# Fitting a helical minibinder to the zebrafish C2orf76 homolog

The surface this binder covers is a stretch of β-strands and their adjoining loops, where valine, proline and leucine side chains lie among charged residues. It belongs to the UPF0538 protein C2orf76 homolog of *Danio rerio*.

The target reads: MMCDRAVLTVRLVRSFEHRNFKPLVFKDVNLDQTVDEFISFVKQDISVRAGLPPPFRKFDYDTLKIIHQAHGAKTNELVMSLEDDEKLILREGCRLRACGVANETELAFFKMTDYIKFKADPHSEW

The 63-residue starting binder reads: SEIIQRIYDTFPYYWLEAKRGGSKEALYRAYLRFKRELIQAGDYDALGIAQEIFYEYWDDLNQ

Here is the predicted structure of the unmutated complex.
């Protein structure tokens, strides 16, 4: 009944190494939209959002990954790792719900090439 | 709000425990509890504040 409205967190990642992160809250998110539609929505919001520092506004984010799934996080996923990309990276053409996004889900939004570089020489969990 | 004040009372304590070689788990679980409370209250402005506070401590632990 109320399954198509969600509160999501999108954590913008400007740099993994320098820890240039910024969490944004999105309310009333339709989980039956596609990943592509949601990315477009987030980018539009970033371009006009008050209080967002300019370096976060003009960065070419291209990839969403689930950091935390509210209903599943209590057992084995208390600390997000750099693993499980096939499961946790949202695939283009999928709908958010089908990719495992639920109410209270937290997502990272980053540049894939930066992520690949960071995984090759990680210093910490993020 | 009262929830934000409780966050200021709680997160530094669990952060310090984690810095002293303890688990980050207590801080993370406290964050999840406050997040749920704020969502249930419909206070999304406070939720944004809570997340900025949480991630400041969390990112420090992951250095």
């Amino acid at each position: 009944m109320m399954c198509d409205r969600a509160v999501l967190t999108v954590r913008l990642v400007r740099s993994f190494e320098h820890r240039n992160f910024k969490p944004l809250v999105f309310k009333d998110v339709n989980l039956d939209q596609t990943v592509d539609e949601f990315i477009s929505f987030v980018k539009q919001d970033i371009s006009v959002r008050a209080g967002l520092p300019p370096p976060f506004r003009k960065f070419d984010y291209d990839t969403l990954k689930i950091i935390h799934q509210a209903h599943g996080a209590k057992t084995n996923e208390l600390v997000m790792s750099l693993e499980d990309d096939e499961k946790l990276i949202l695939r283009e053409g999928c709908r958010l719900r089908a990719c495992g996004v639920a109410n209270e889900t937290e997502l990272a939004f980053f540049k894939m090439t930066d992520y690949i570089k960071f995984k090759a020489d990680p210093h910490s969990e993020w | 709000s009262e929830i934000i004040q409780r966050i200021y009372d709680t997160f530094p304590y669990y952060w310090l425990e984690a810095k002293r070689g303890g688990s980050k788990e207590a801080l993370y679980r406290a964050y999840l509890r406050f997040k749920r409370e704020l969502i249930q209250a419909g206070d999304y402005d406070a939720l944004g504040i809570a997340q900025e506070i949480f991630y400041e401590y969390w990112d420090d632990l992951n250095q």

Binder helix 3 lies across target strand residues T9, R11, P23 and V25, while helix 2 reaches the target's H68, L78, E104 and E106. Every structure and binding effect here comes from computation, not experiment. Each variant is made from the working design, the best so far, and compared with it.

## I3V/D9E

What should we expect from I3V/D9E? Much weaker predicted binding. Neither helix 1 residue has a steady target contact beforehand, and the variant cannot be placed reliably on the target, so contacts do not explain the loss. Both edits are dropped.

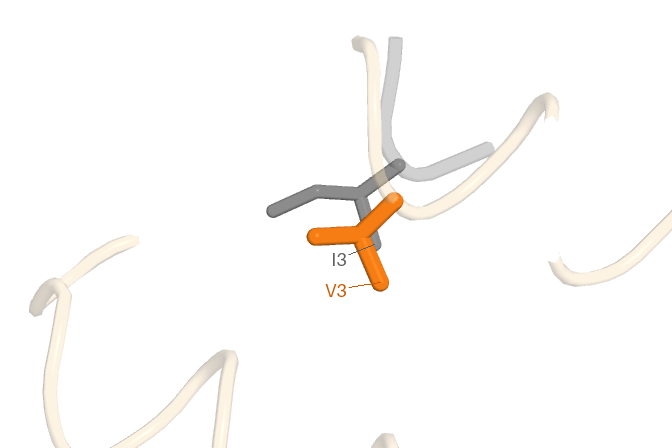
I3V, with the old side chain gray and the new one orange; target residues, blue in close-ups, are too distant to appear. Only one of the repeated predictions is pictured each time, with dashes for its possible hydrogen bonds; a bond that most other predictions lack is treated as absent in the text.

## K24H

Is K24H bad news? Yes, predicted binding suffers badly. K24, on binder helix 2, forms a salt bridge with target E125, whereas the variant has no dependable bound arrangement. Histidine is shorter and mostly uncharged, which may account for this. K24 stays.

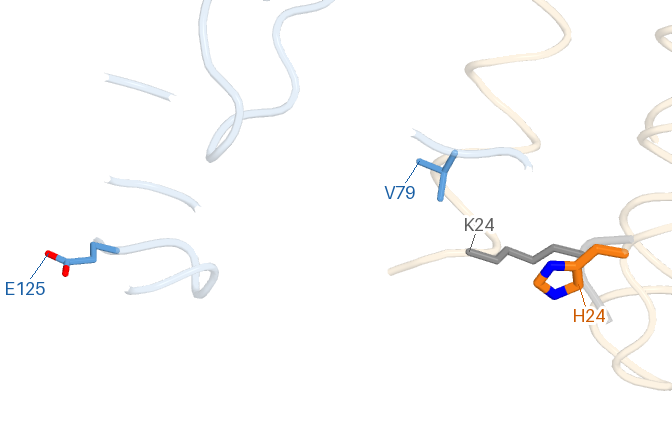
K24H with target V79 and E125.

## L32K/L47Y

Is L32K/L47Y a help, a hindrance or neither? A large hindrance, by prediction. Binder L32, on helix 2, grazes target H68, and L47, on helix 3, rests against target V25. With both replaced, the binder's placement becomes uncertain. Tyrosine may crowd the strands, or lysine may be poorly accommodated. Both leucines stay.

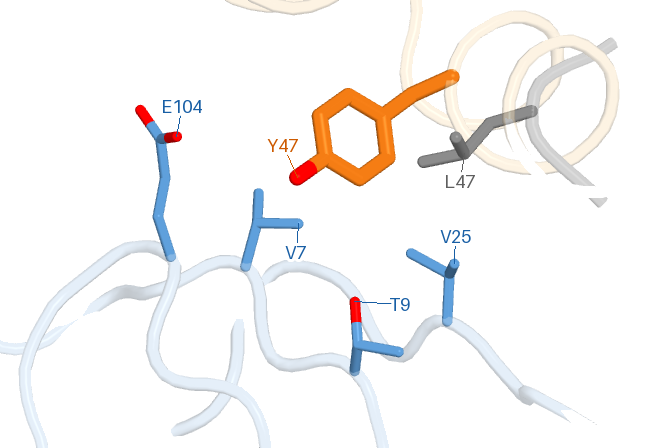
L47Y with target V7, T9, V25 and E104.

## E2R/Y28M

What is the expected effect of E2R/Y28M? It should enhance binding. Position 2, on binder helix 1, has no steady contact either way. On helix 2, Y28 hydrogen-bonds to target H68 and leans on L78, while M28 lies against target E77. Flexible methionine may follow this loop more comfortably, though neither edit is tested alone. Both enter the working design.

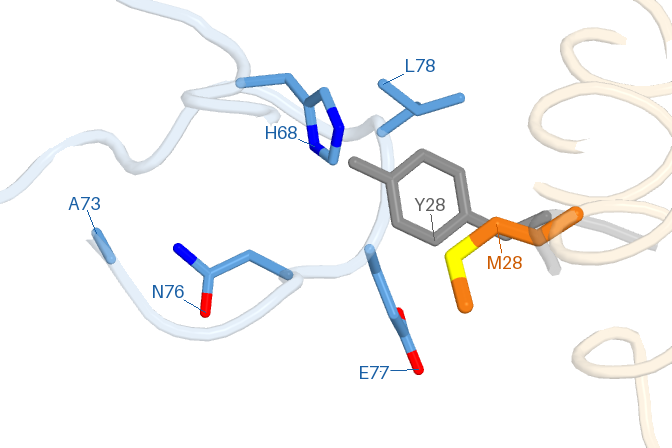
Y28M with target H68, E77 and L78.

## Q51Y

Does Q51Y spell trouble? Yes, modelled binding falls sharply. Q51, on binder helix 3, hydrogen-bonds to target T9 and fits against T9 and P23. With tyrosine, no convincing complex emerges, perhaps because the ring is too bulky to sit between helix and strands. The edit is discarded.

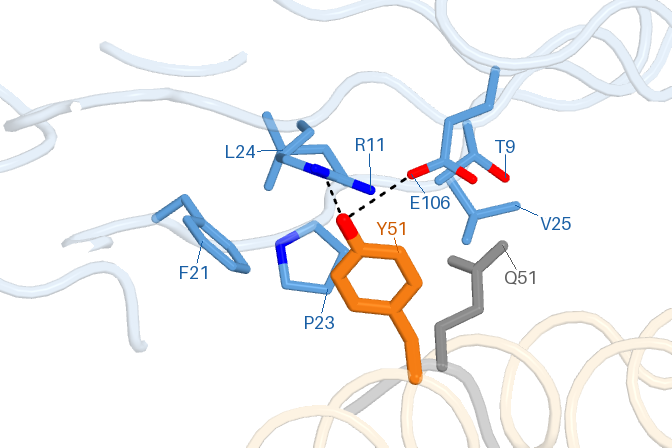
Q51Y with target T9, P23, V25 and E106.

## G48Q

What is your verdict on G48Q: help, hindrance or neither? A predicted help. G48, on binder helix 3, only brushes target V25. Glutamine settles against that valine and hydrogen-bonds to the backbone of target P23 and V25. Its amide can both donate and accept hydrogen bonds, which probably suits an exposed strand edge. G48Q is carried forward.

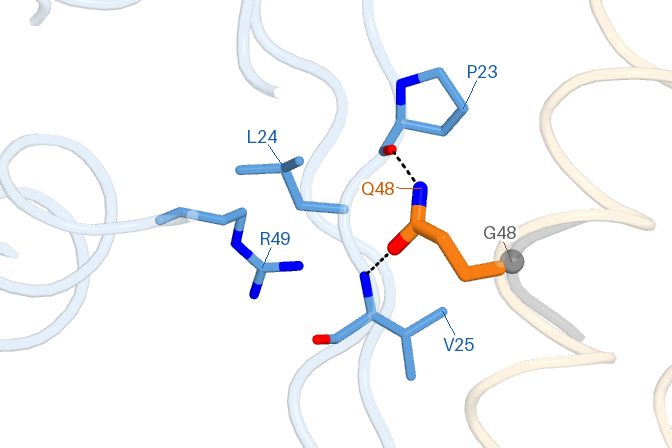
G48Q with target P23, L24, V25 and R49.

## Q51D

What should Q51D do to binding? It is expected to diminish it greatly. Glutamine's contacts with target T9 and P23 give way to a complex too uncertain to interpret. Partly burying a negative charge near target E106 may be costly. The working design is unchanged.

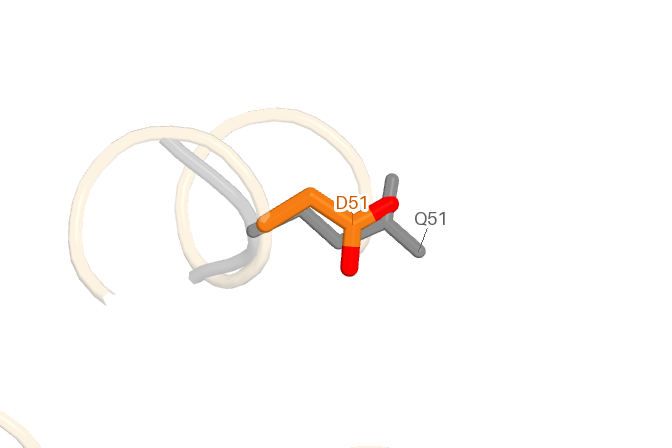
Q51D, with the old binder overlaid on the new pose and no target residue near enough to draw.

## A50L/Q51A

Is A50L/Q51A bad news? No, good news: predicted binding rises. On binder helix 3, position 50 has no steady target contact before or after, and A51 keeps target P23 while giving up T9. Binder D59 gains a backbone hydrogen bond to target R19, and binder E52 loses its salt bridge to target K22.

The bond to T9 thus looks dispensable. Alanine avoids both tyrosine's bulk and aspartate's charge, although L50 may contribute too. Both edits are kept.

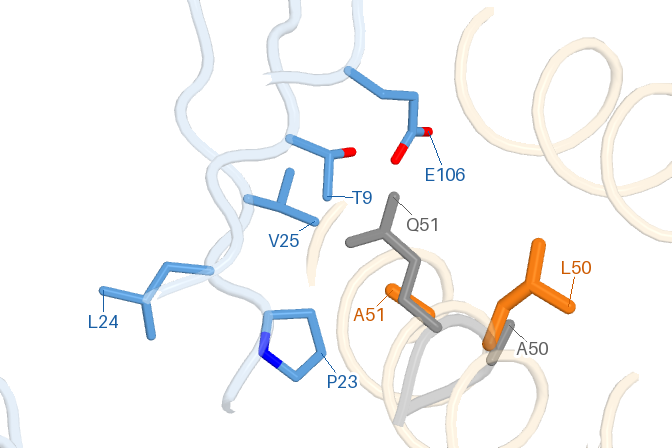
Q51A and A50L with target T9, P23, V25 and E106.

## G22A/Y44F

Does G22A/Y44F help, hinder or do neither? Neither, really, in the prediction. Binder loop position 22 remains without a steady partner. On helix 3, F44 covers target V7 and K27 as tyrosine does, suggesting that the hydroxyl adds little. Binder D59 and Q63 lose contacts with target R19. The pair is not adopted.

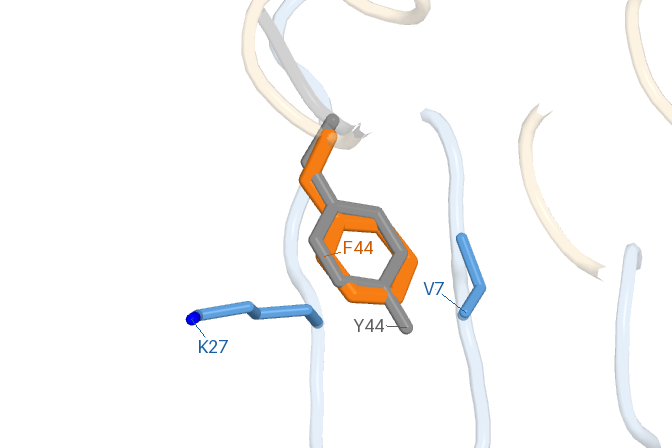
Y44F with target V7 and K27.

## D9E/Y44F

What do we expect of D9E/Y44F? Little change in computed binding. Binder position 9 still has no steady contact, F44 retains target V7 and K27, and binder Q63 slips off target R19. Tolerance of D9E here casts suspicion on I3V for the earlier loss, though the surrounding design has changed. Neither edit is kept.

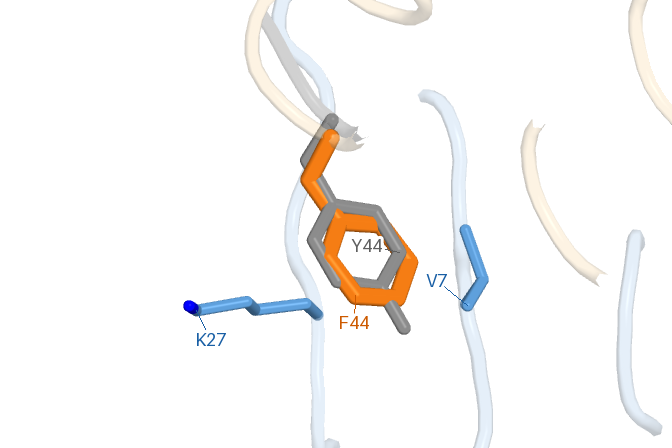
Y44F beside target V7 and K27.

## Y44D/W58E

Is Y44D/W58E bad for binding? Yes, the predicted loss is large. W58, on binder helix 3, covers target L78 and V79 and hydrogen-bonds to the L78 backbone; E58 instead pairs with target R19. Binder D44 forms a salt bridge with target K27 but leaves V7. Among other shifts, binder D59 loses its salt bridge to target R11, while binder K24 regains one with target E125. The added charge pairs apparently cannot repay the lost nonpolar contact. Both edits are dropped.

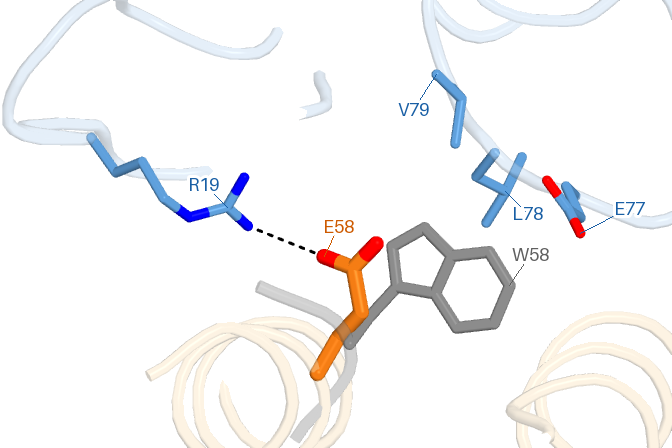
W58E with target R19, E77, L78 and V79.

## Y44F

How would you judge Y44F alone: help, hindrance or neither? Neither, as modelled. The ring still meets target V7 and K27, and binder M28 adds contact with target N76. The hydroxyl again appears optional, and the working design keeps Y44.

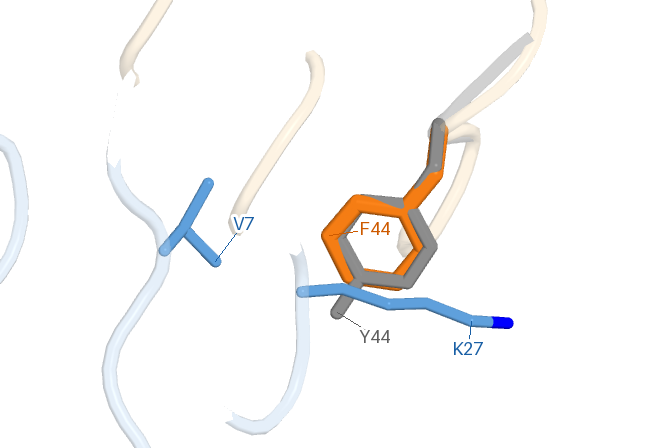
The Y44F edit near target V7 and K27.

## E25Y

What effect should E25Y have? Essentially none on predicted binding. E25, on binder helix 2, has no steady partner, while tyrosine lies against target E77 and hydrogen-bonds to it. Binder Q63 meanwhile loses target R19, possibly offsetting the gain. E25 stays.

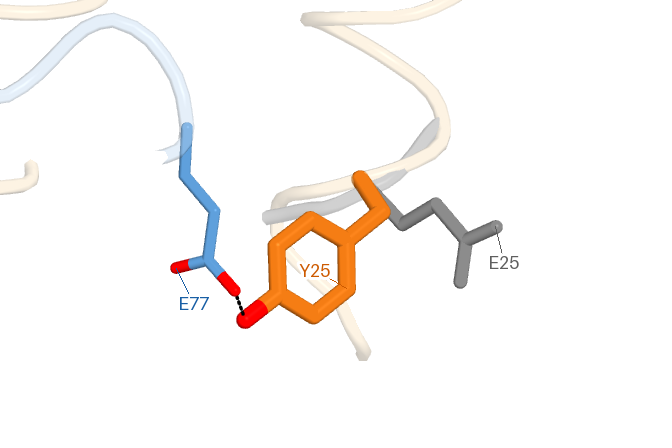
E25Y with target E77.

## W58T/Q63M

Is W58T/Q63M bad news? Yes, computed binding suffers. Binder T58 gives up tryptophan's hold on target L78 and V79 and only skims R19. At the binder's tail, M63 makes a backbone hydrogen bond to R19 in place of glutamine's packing. Helix 2 gains loop contacts, but binder Y55 loses its hydrogen bond to target E106, and D59 its bonds to target R11 and R19. Losing the large ring is a plausible cause, though it is not isolated. Neither edit is kept.

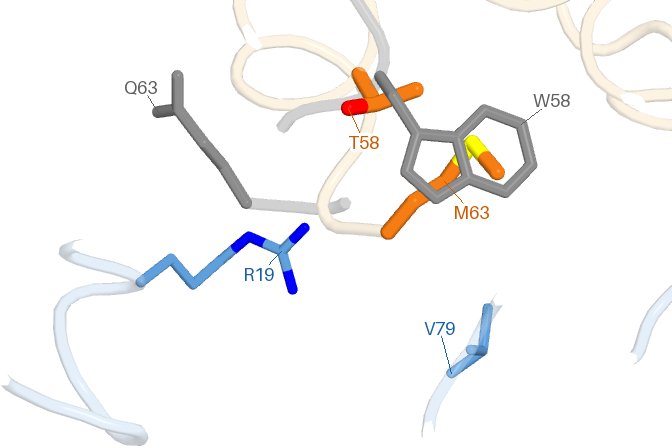
Q63M and W58T with target R19 and V79, the old binder overlaid on the new pose.

## Y44I

Is Y44I a help, a hindrance or neither? Neither, by prediction. Isoleucine keeps target K27 but not V7. Binder Q48 and Q63 lose packing against target V25 and R19 respectively, while binder M28 gains target N76. Even the aromatic ring seems optional, but with no gain, Y44 remains.

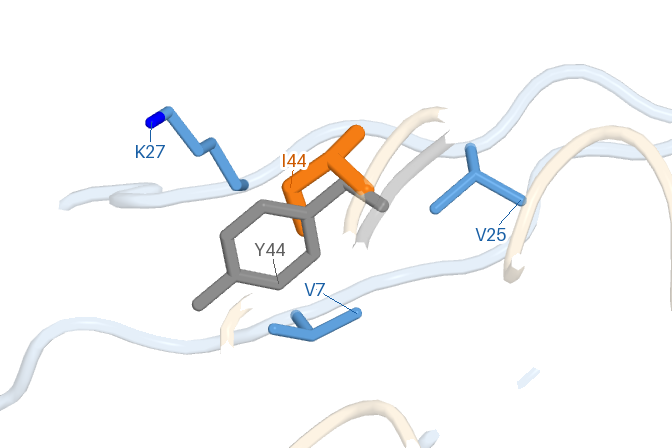
Y44I with target V7, V25 and K27.

## W58I/N62D

What is the expected effect of W58I/N62D? Greatly diminished binding, by prediction. Binder I58 loses target L78 and V79 and finds no steady replacement. Further along helix 3, N62 only brushes target R19 and V79, whereas D62 forms a salt bridge with R19. Binder D59 and Q63 lose their R19 contacts, and L32 moves from target H68 to A73. Being nonpolar may not suffice at position 58, although D62 could share the blame. Both edits are discarded.

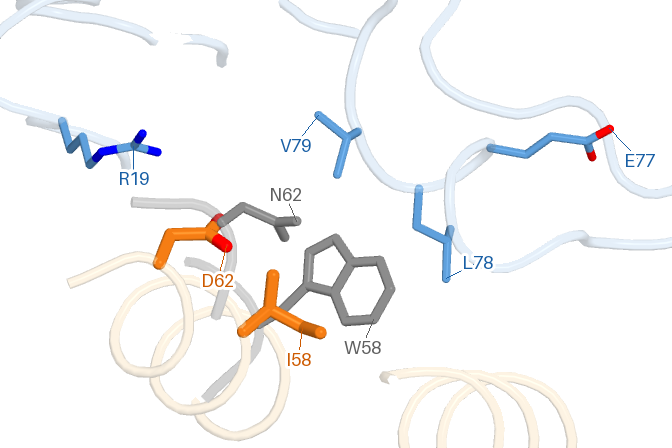
W58I and N62D with target R19, E77, L78 and V79.

## What does this target want from a binder?

The best design carries E2R/Y28M/G48Q/A50L/Q51A. It is predicted to bind far better than the start, with a confidently modelled interface.

Its sequence reads: SRIIQRIYDTFPYYWLEAKRGGSKEALMRAYLRFKRELIQAGDYDALQILAEIFYEYWDDLNQ

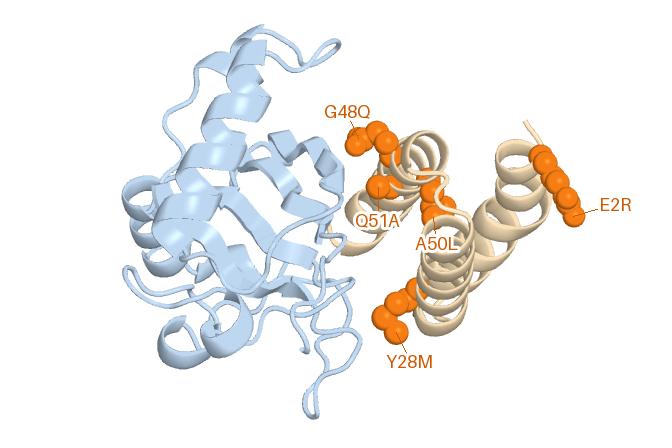
The final complex, with the target pale blue, the binder pale orange and side chains that differ from the start as orange spheres.

The predictions favor an interface carried by helices 2 and 3. On helix 2, flexible M28 meets target E77 and L78. Binder Y31 hydrogen-bonds to target E106, and positive K35 and R36 pair with target E106 and E104, though Y31, K35 and R36 are never varied.

On helix 3, they favor nonpolar L47 against target V25, an amide at 48 that reaches the strand backbone, and a small neutral residue at 51, here alongside L50. Tryptophan at 58 offers the target's L78 and V79 both a broad face and a hydrogen bond to the L78 backbone. Binder Y55 and D59, also unvaried, supply an aromatic ring and a negative charge beside target R11. Binder position 44 accepts tyrosine, phenylalanine or isoleucine.

The predictions argue against a bulky ring or negative charge at binder position 51, against histidine at 24, and against assuming that edits away from the interface are harmless. Every variant replacing W58 fares worse, albeit always with a second edit, so they favor preserving that packing over trading it for new salt bridges.